# Mutating a nanobody against a bacterial protein

The target is a gamma-butyrobetaine hydroxylase-like N-terminal domain-containing protein from Pseudomonadota; the sequence here may be just one domain of it. The site consists mostly of β-strands, with adjoining loops and a tryptophan from a helix.

Target sequence: MSLTTPLPARLTVHRQTRVLEIVFEDGASFRIPFELMRVYSPSAEVRGHGPGQETLQTGKREVLIDALEPVGNYAVQPTFSDGHDTGIFTWEYLYFLGAEQDRLWSEYLSRLAKAGANRETPVPQQGAGGTGGCGHGARHDH

The binder is a 114-residue nanobody (VHH), with three variable loops (CDR1 to CDR3) on a framework.

Starting sequence: QVQLVESGGGLVQVGGSLRLSCVVSGSFEGIIGIGWYRQAPGKRREMVADIFNPKMAIYAGSVKGRFTISRDNAKKTSYLQMNNVKPEDTGVYYCRLGGRGRYWGQGTQVTVSS

The predicted pose of the binder on its target:
Amino acid sequence: MSLTTPLPARLTVHRQTRVLEIVFEDGASFRIPFELMRVYSPSAEVRGHGPGQETLQTGKREVLIDALEPVGNYAVQPTFSDGHDTGIFTWEYLYFLGAEQDRLWSEYLSRLAKAGANRETPVPQQGAGGTGGCGHGARHDH
Amino acid sequence: QVQLVESGGGLVQVGGSLRLSCVVSGSFEGIIGIGWYRQAPGKRREMVADIFNPKMAIYAGSVKGRFTISRDNAKKTSYLQMNNVKPEDTGVYYCRLGGRGRYWGQGTQVTVSS
């Protein structure tokens, strides 16, 4: 038995409704919200470096995709309107997002509620704008 | 070395059709996109369509159903068939070869008039 992700036949970036439409060769068709893609971006900034290190994304309700670049034959790399462009979305990951979007969305809303956050107000990241926030990595142990 | 030469731009009436061509000269590795971007005055350059191989294309929603991208690998050419054009389609259309070099053509003007 083979677990092979179908190839996409067509992608359409719908800016007015804020969804990526993707049609796969197996006939599967998904409309994946830009926000879902943004908050589940497979970048290190979102996933961190291991389980439990994911960074909760907030304030992404109105995010757009400004560009969508092919990466080889296996992925696309979006540029989001908030400047995020470090996520490489493989066809497998897009299929997963499309197929699981209701579950993933419910999980995301639960995480927002638990954190007292919401989709409208971004929470500033510590050290994101300064050069001194993590430049040295110095730690004082005892 | 890679060079991209666009052709087919010009003046077209609202509701009309225009076909853009992009010929890629030189050699490039593997299957990579030969796509089309456009820039209207005062706006950012935006993707219109991209095609990785004859069976897989990406479209902007604003052109879906009106524009069709295709490619002829033997001629190293990408085509953008623009049907039912609208005033918002006015702009400079750039051909782009993806991959490591990210090569661009010089652009061809499309002007939609009533």
């Amino acid at each position: 038995m083979s677990l092979t992700t179908p190839l996409p036949a067509r992608l359409t970036v719908h800016r007015q409704t804020r969804v990526l439409e993707i049609v796969f060769e197996d006939g599967a068709s998904f409309r994946i919200p830009f926000e879902l893609m943004r908050v589940y971006s497979p970048s290190a900034e979102v996933r961190g470096h291991g389980p439990g290190q994911e960074t909760l994304q907030t304030g992404k309700r109105e995010v757009l995709i400004d560009a969508l670049e092919p990466v080889g034959n296996y992925a696309v790399q979006p540029t989001f309107s908030d400047g995020h462009d470090t996520g490489i979305f493989t066809w497998e990951y897009l299929y997963f997002l499309g197929a699981e979007q209701d579950r993933l969305w419910s999980e995301y809303l639960s995480r927002l509620a638990k954190a007292g956050a919401n989709r409208e107000t971004p929470v500033p990241q510590q050290g994101a704008g300064g050069t001194g926030g993590c430049g040295h990595g110095a730690r004082h142990d005892h | 070395q890679v060079q991209l030469v666009e052709s087919g731009g010009g003046l077209v009436q609202v509701g009309g059709s225009l076909r853009l061509s992009c010929v890629v000269s030189g050699s490039f590795e593997g299957i990579i996109g030969i796509g089309w971007y456009r820039q209207a005055p005062g706006k950012r350059r935006e993707m219109v369509a991209d095609i990785f191989n004859p069976k897989m294309a990406i479209y902007a929603g604003s052109v879906k159903g009106r524009f069709t991208i295709s490619r002829d690998n033997a001629k190293k050419t990408s085509y953008l068939q623009m049907n039912n054009v609208k005033p918002e389609d006015t702009g400079v259309y750039y051909c782009r070869l993806g991959g490591r070099g990210r090569y661009w053509g010089q652009g061809t003007q499309v002007t939609v008039s009533s």

All structures and binding outcomes described here come from computation, not measurement. Each mutant is made from, and compared with, the best design so far, called the reference. Mutations are always in the binder.

## 1. What does p.Arg96Leu do in CDR3?

Predicted affinity falls, and the starting design remains the reference. Arg96 forms a salt bridge with target Glu69, whereas the mutant cannot be placed on the target with confidence. Leucine has no charge, so losing that pairing is the likely cause.

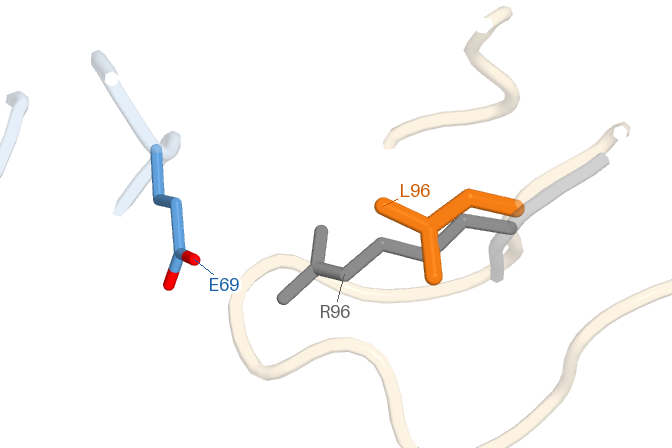
Mutation p.Arg96Leu beside target Glu69, with the old side chain gray, the new one orange and the target blue. In every panel, a dashed line is a polar contact in that particular model; only those that persist from model to model count as bonds in the text.

## 2. How does p.Tyr59Arg fare in CDR2?

Predicted affinity stays about level, so Tyr59 is retained. Both residues make backbone hydrogen bonds to target Leu11 and Val13. Tyrosine also rests against target Arg10; arginine puts a like charge near it, but packs against and hydrogen-bonds to target Thr12.

Elsewhere, binder Met47 gains contact with target Val13, while binder Phe52 and Lys64 lose their packing against target Trp91 and Thr12, respectively. Gains and losses may cancel.

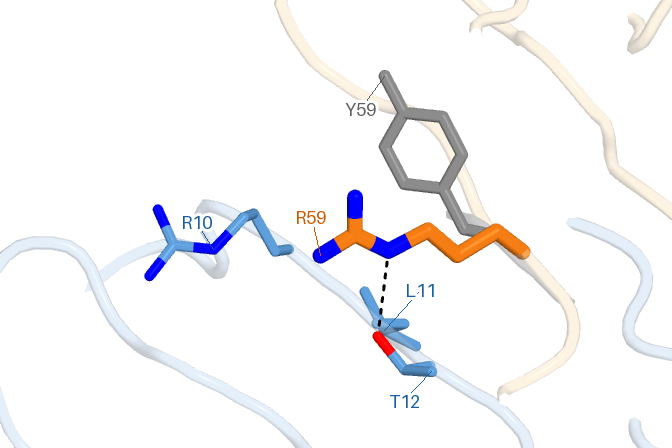
Mutation p.Tyr59Arg with target Arg10, Leu11 and Thr12.

## 3. What follows from p.Ile58Arg in CDR2?

Predicted affinity falls sharply, and the mutation is dropped. Ile58 lies against target Leu11 and Leu68, and with arginine no reliable binding pose emerges. A long, charged side chain probably suits these nonpolar neighbors poorly.

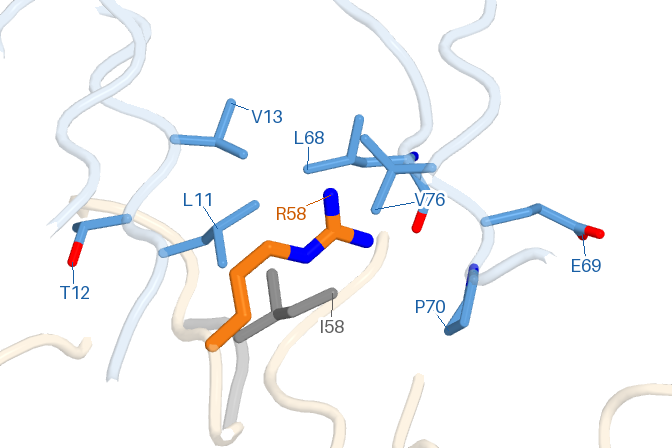
Mutation p.Ile58Arg overlaid on the reference pose, near target Leu11, Val13, Leu68 and Val76.

## 4. Does p.Asp50Glu in CDR2 make a difference?

Predicted affinity hardly moves, and the reference stands. Asp50 packs against target Pro70, while glutamate, one carbon longer and equally charged, only grazes target Leu68, Glu69 and Pro70. Binder Met47 gains contact with target Val13 as binder Tyr59 loses its packing against target Arg10, apparently an even trade.

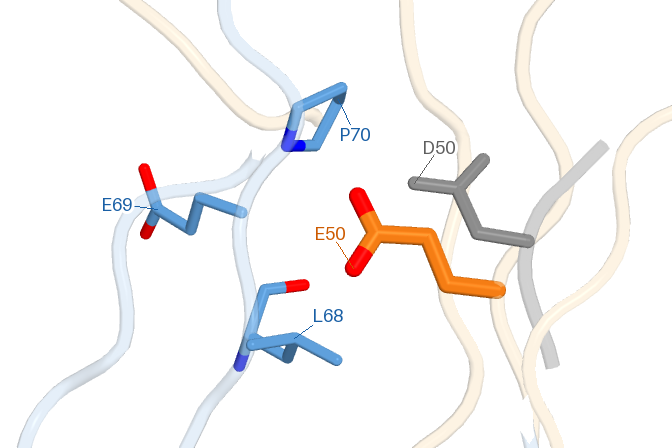
Mutation p.Asp50Glu with target Leu68, Glu69 and Pro70.

## 5. What is the effect of p.Ile58His?

There is a large fall in predicted affinity, so isoleucine stays. Its fit against target Leu11 and Leu68 gives way to an uncertain pose. Histidine is polar but usually neutral, which suggests that polarity or a flat ring can upset this patch even without a full charge.

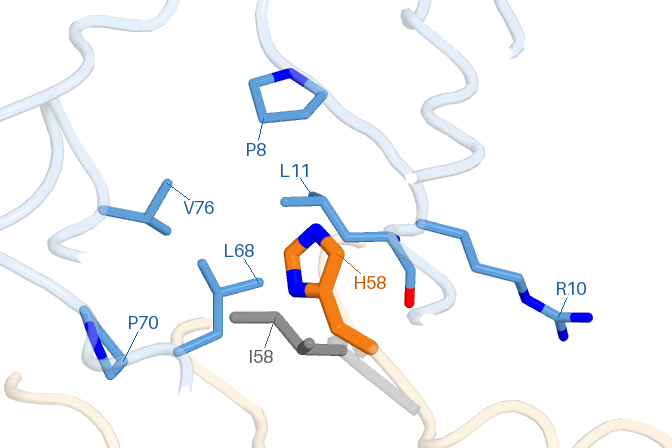
Mutation p.Ile58His overlaid on the reference pose, near target Leu11, Leu68, Pro70 and Val76.

## 6. What happens with p.Tyr59Leu?

Predicted affinity is essentially unchanged, and the mutation is not kept. Leucine gives up tyrosine's packing against target Arg10 but preserves the backbone bonds to target Leu11 and Val13. As with arginine, those bonds seem to matter more than the side chain.

Binder Met47 again meets target Val13. Binder Phe52 and Met56 lose their packing against target Trp91 and Pro8, respectively, and binder Ala57 loses its backbone bond to target Leu11.

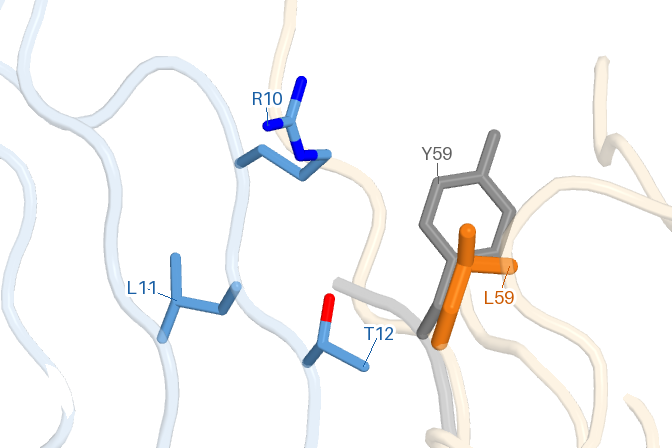
Mutation p.Tyr59Leu with target Arg10, Leu11 and Thr12.

## 7. How does the design respond to p.Met56Phe in CDR2?

Its predicted affinity falls, leaving the reference as it was. Met56 nestles against target Pro8 and Trp91, but the mutant has no dependable pose. Phenylalanine is also nonpolar, so the trouble may be the bulk and rigidity of its ring.

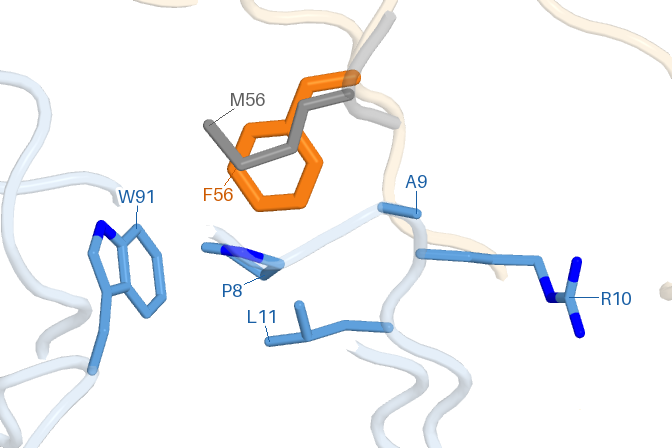
Mutation p.Met56Phe with target Pro8 through Leu11 and Trp91.

## 8. What comes of p.Lys55Trp in CDR2?

Predicted affinity falls steeply, and Lys55 is retained. Lysine only brushes target Ala9 and Glu25, yet with tryptophan the complex cannot be modelled confidently. Such faint contacts do not explain so large an effect.

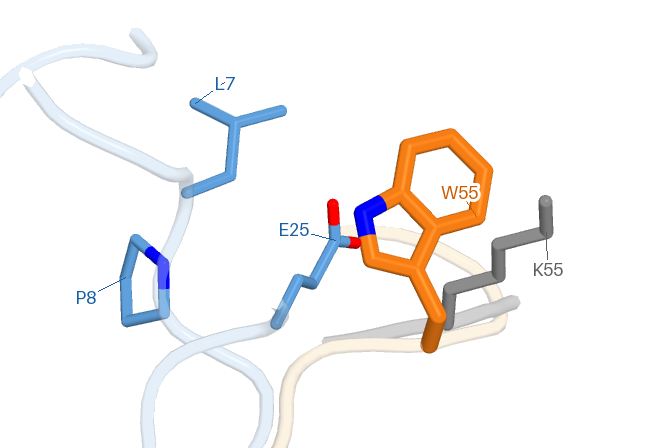
Mutation p.Lys55Trp with target Leu7, Pro8 and Glu25.

## 9. Where does p.Ile58Lys lead?

It leads to a large fall in predicted affinity and is discarded. Isoleucine's packing against target Leu11 and Leu68 is again replaced by an unreliable pose. Arginine, histidine and lysine are all more polar than isoleucine, and the cost of shielding them from water could explain all three results.

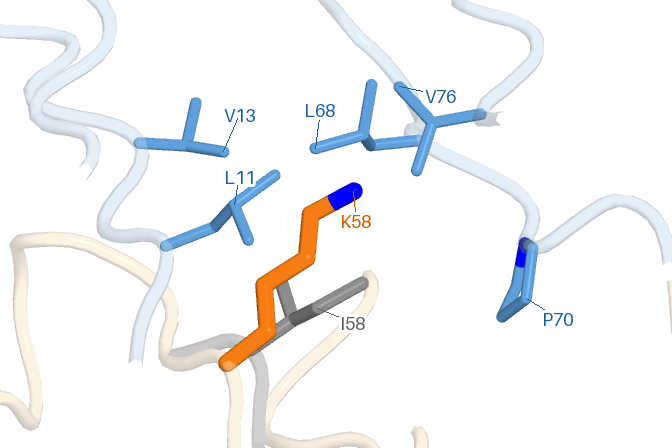
Mutation p.Ile58Lys overlaid on the reference pose, near target Leu11, Val13, Leu68 and Val76.

## 10. What does p.Ala57Glu do in CDR2?

Predicted affinity rises, and this mutant becomes the reference. Glutamate makes the same backbone hydrogen bonds as alanine, to target Ala9 and Leu11. Binder Met47 gains contact with target Val13, but it also did so in mutants that brought no gain, so the contacts leave the rise unexplained. Attraction to nearby target Arg10 is possible, although this mutant shows no salt bridge there.

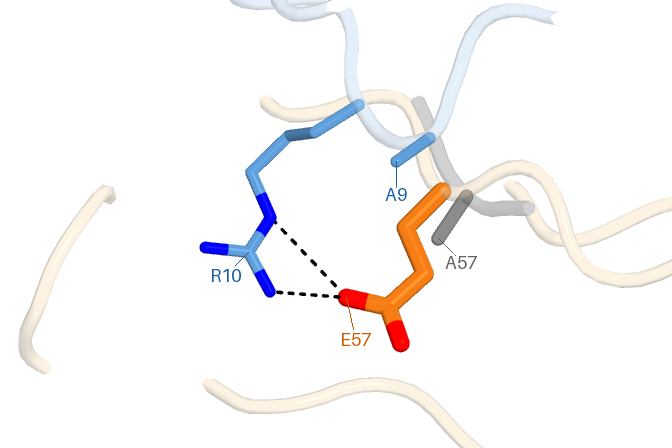
Mutation p.Ala57Glu with target Ala9 and Arg10.

## 11. How does p.Asn53Thr fare in CDR2?

Predicted affinity roughly matches that of the new reference, which stays. Asn53 lightly touches target Asn73, and threonine skims target Gly72 and Asn73. Neither small polar side chain appears to contribute much at this loop.

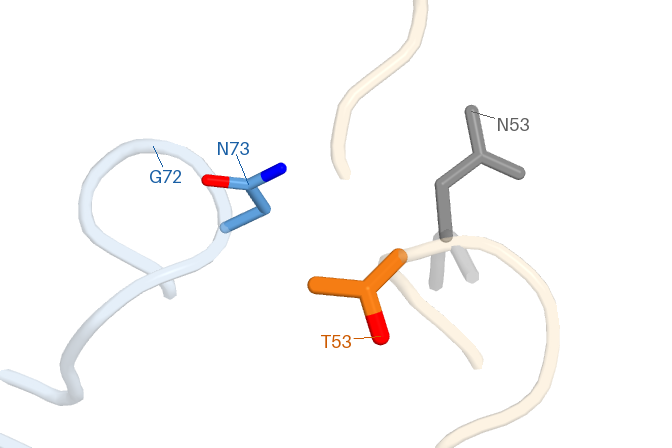
Mutation p.Asn53Thr with target Gly72 and Asn73.

## 12. What is the effect of p.Asn53Gln?

Again predicted affinity holds steady, and Asn53 remains. Glutamine carries the same amide on a longer arm, but its contact with target Asn73 is just as marginal.

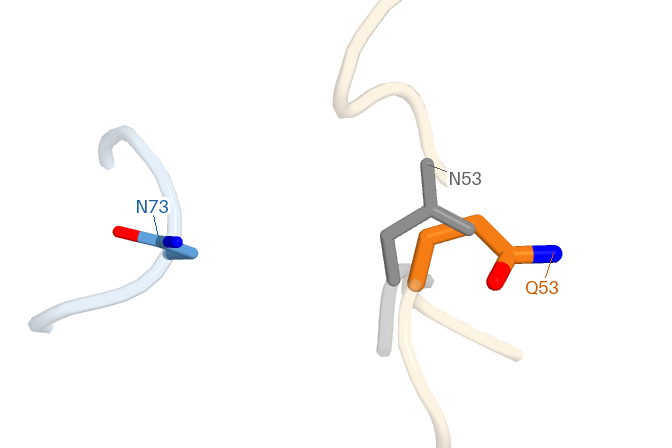
Mutation p.Asn53Gln with target Asn73.

## 13. Does p.Gly33Ser in CDR1 make a difference?

Predicted affinity rises, making p.Gly33Ser/p.Ala57Glu the reference. Glycine has no consistent target contact, whereas serine just reaches target Pro70, and binder Phe52 now packs against target Val76. Serine's own contact is slight, so it may act indirectly, by limiting backbone flexibility or positioning its neighbors.

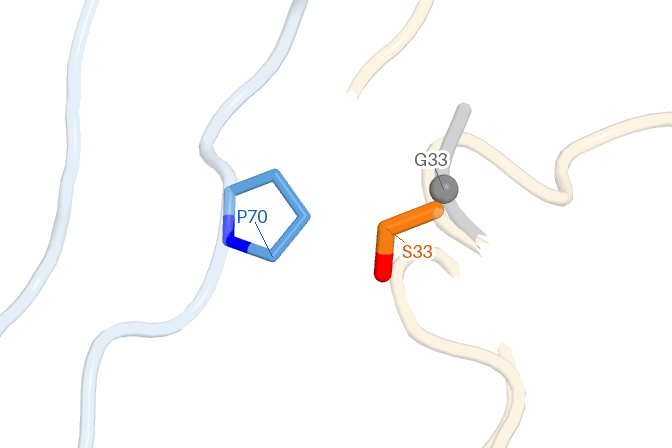
Mutation p.Gly33Ser with target Pro70.

## 14. What happens with p.Met56Lys?

Predicted affinity falls far below that of the reference, and the mutation is dropped. In this reference, Met56 packs against target Pro8, Ala9, Leu11 and Trp91; lysine lies against only target Leu7 and Pro8. Its charged tip probably disfavors the nonpolar surface that methionine covers.

Binder Ile32 and Phe52 also lose their packing against target Pro70 and Val76, respectively. Salt bridges gained from binder Arg44 to target Asp66 and from binder Glu57 to target Arg10 do not compensate.

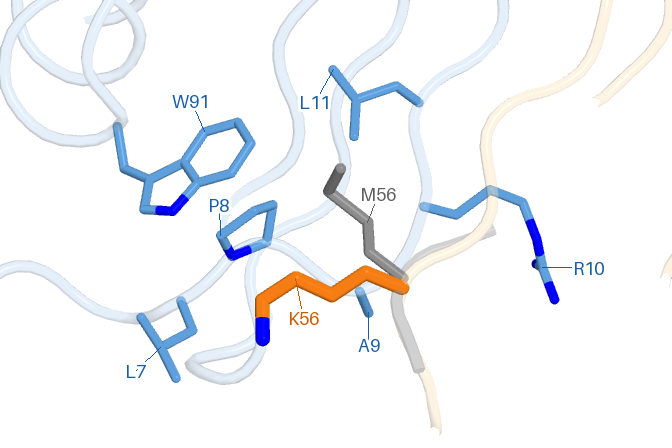
Mutation p.Met56Lys with target Leu7 through Leu11 and Trp91.

## 15. What comes of p.Met56Leu?

The result is a rise in predicted affinity, and the mutation is carried forward. Leucine keeps methionine's contacts with target Pro8, Ala9, Leu11 and Trp91, and adds target Arg10. Its branched, nonpolar side chain seems to fit this surface without phenylalanine's bulk or lysine's charge.

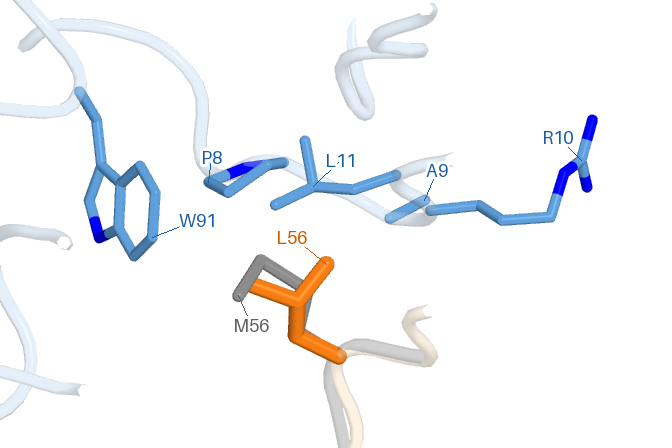
Mutation p.Met56Leu with target Pro8 through Leu11 and Trp91.

## What does this target want from a binder?

The best design overall is p.Gly33Ser/p.Met56Leu/p.Ala57Glu, with a confidently modelled interface and predicted affinity far above that of the start.

Final sequence: QVQLVESGGGLVQVGGSLRLSCVVSGSFEGIISIGWYRQAPGKRREMVADIFNPKLEIYAGSVKGRFTISRDNAKKTSYLQMNNVKPEDTGVYYCRLGGRGRYWGQGTQVTVSS

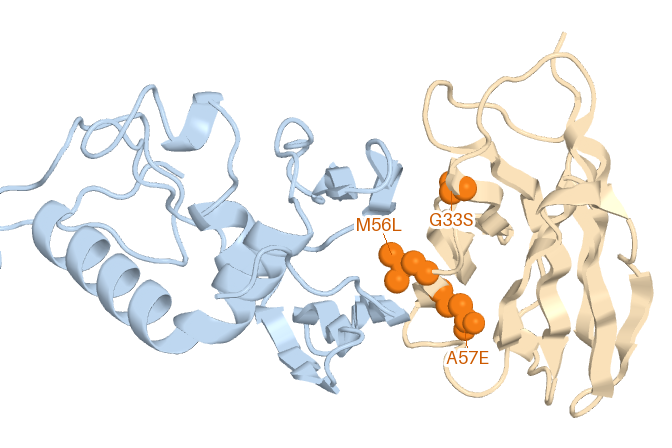
The final complex, with the target pale blue, the binder pale orange and the side chains of p.Gly33Ser/p.Met56Leu/p.Ala57Glu as orange spheres.

The predictions favor a binder that pairs its backbone with a target strand: binder Glu57, Tyr59 and Gly61 hydrogen-bond along target Ala9, Leu11 and Val13. Glutamate is preferred to alanine at position 57, while position 59 accepts tyrosine, arginine or leucine.

Beside this pairing, they favor nonpolar packing. Medium-sized aliphatic side chains suit binder position 56, against target Pro8, Leu11 and Trp91, and position 58, against target Leu11 and Leu68. Binder Phe52 covers target Pro70, Val76 and Trp91, with binder Ile32 and Ser33 joining it at Pro70. A positive side chain at binder position 96, paired with target Glu69, also appears valuable.

In the binder, the predictions argue against polar or charged residues at position 58, lysine or phenylalanine at 56, tryptophan at 55 and leucine at 96. Conservative changes at positions 50 and 53 make little predicted difference.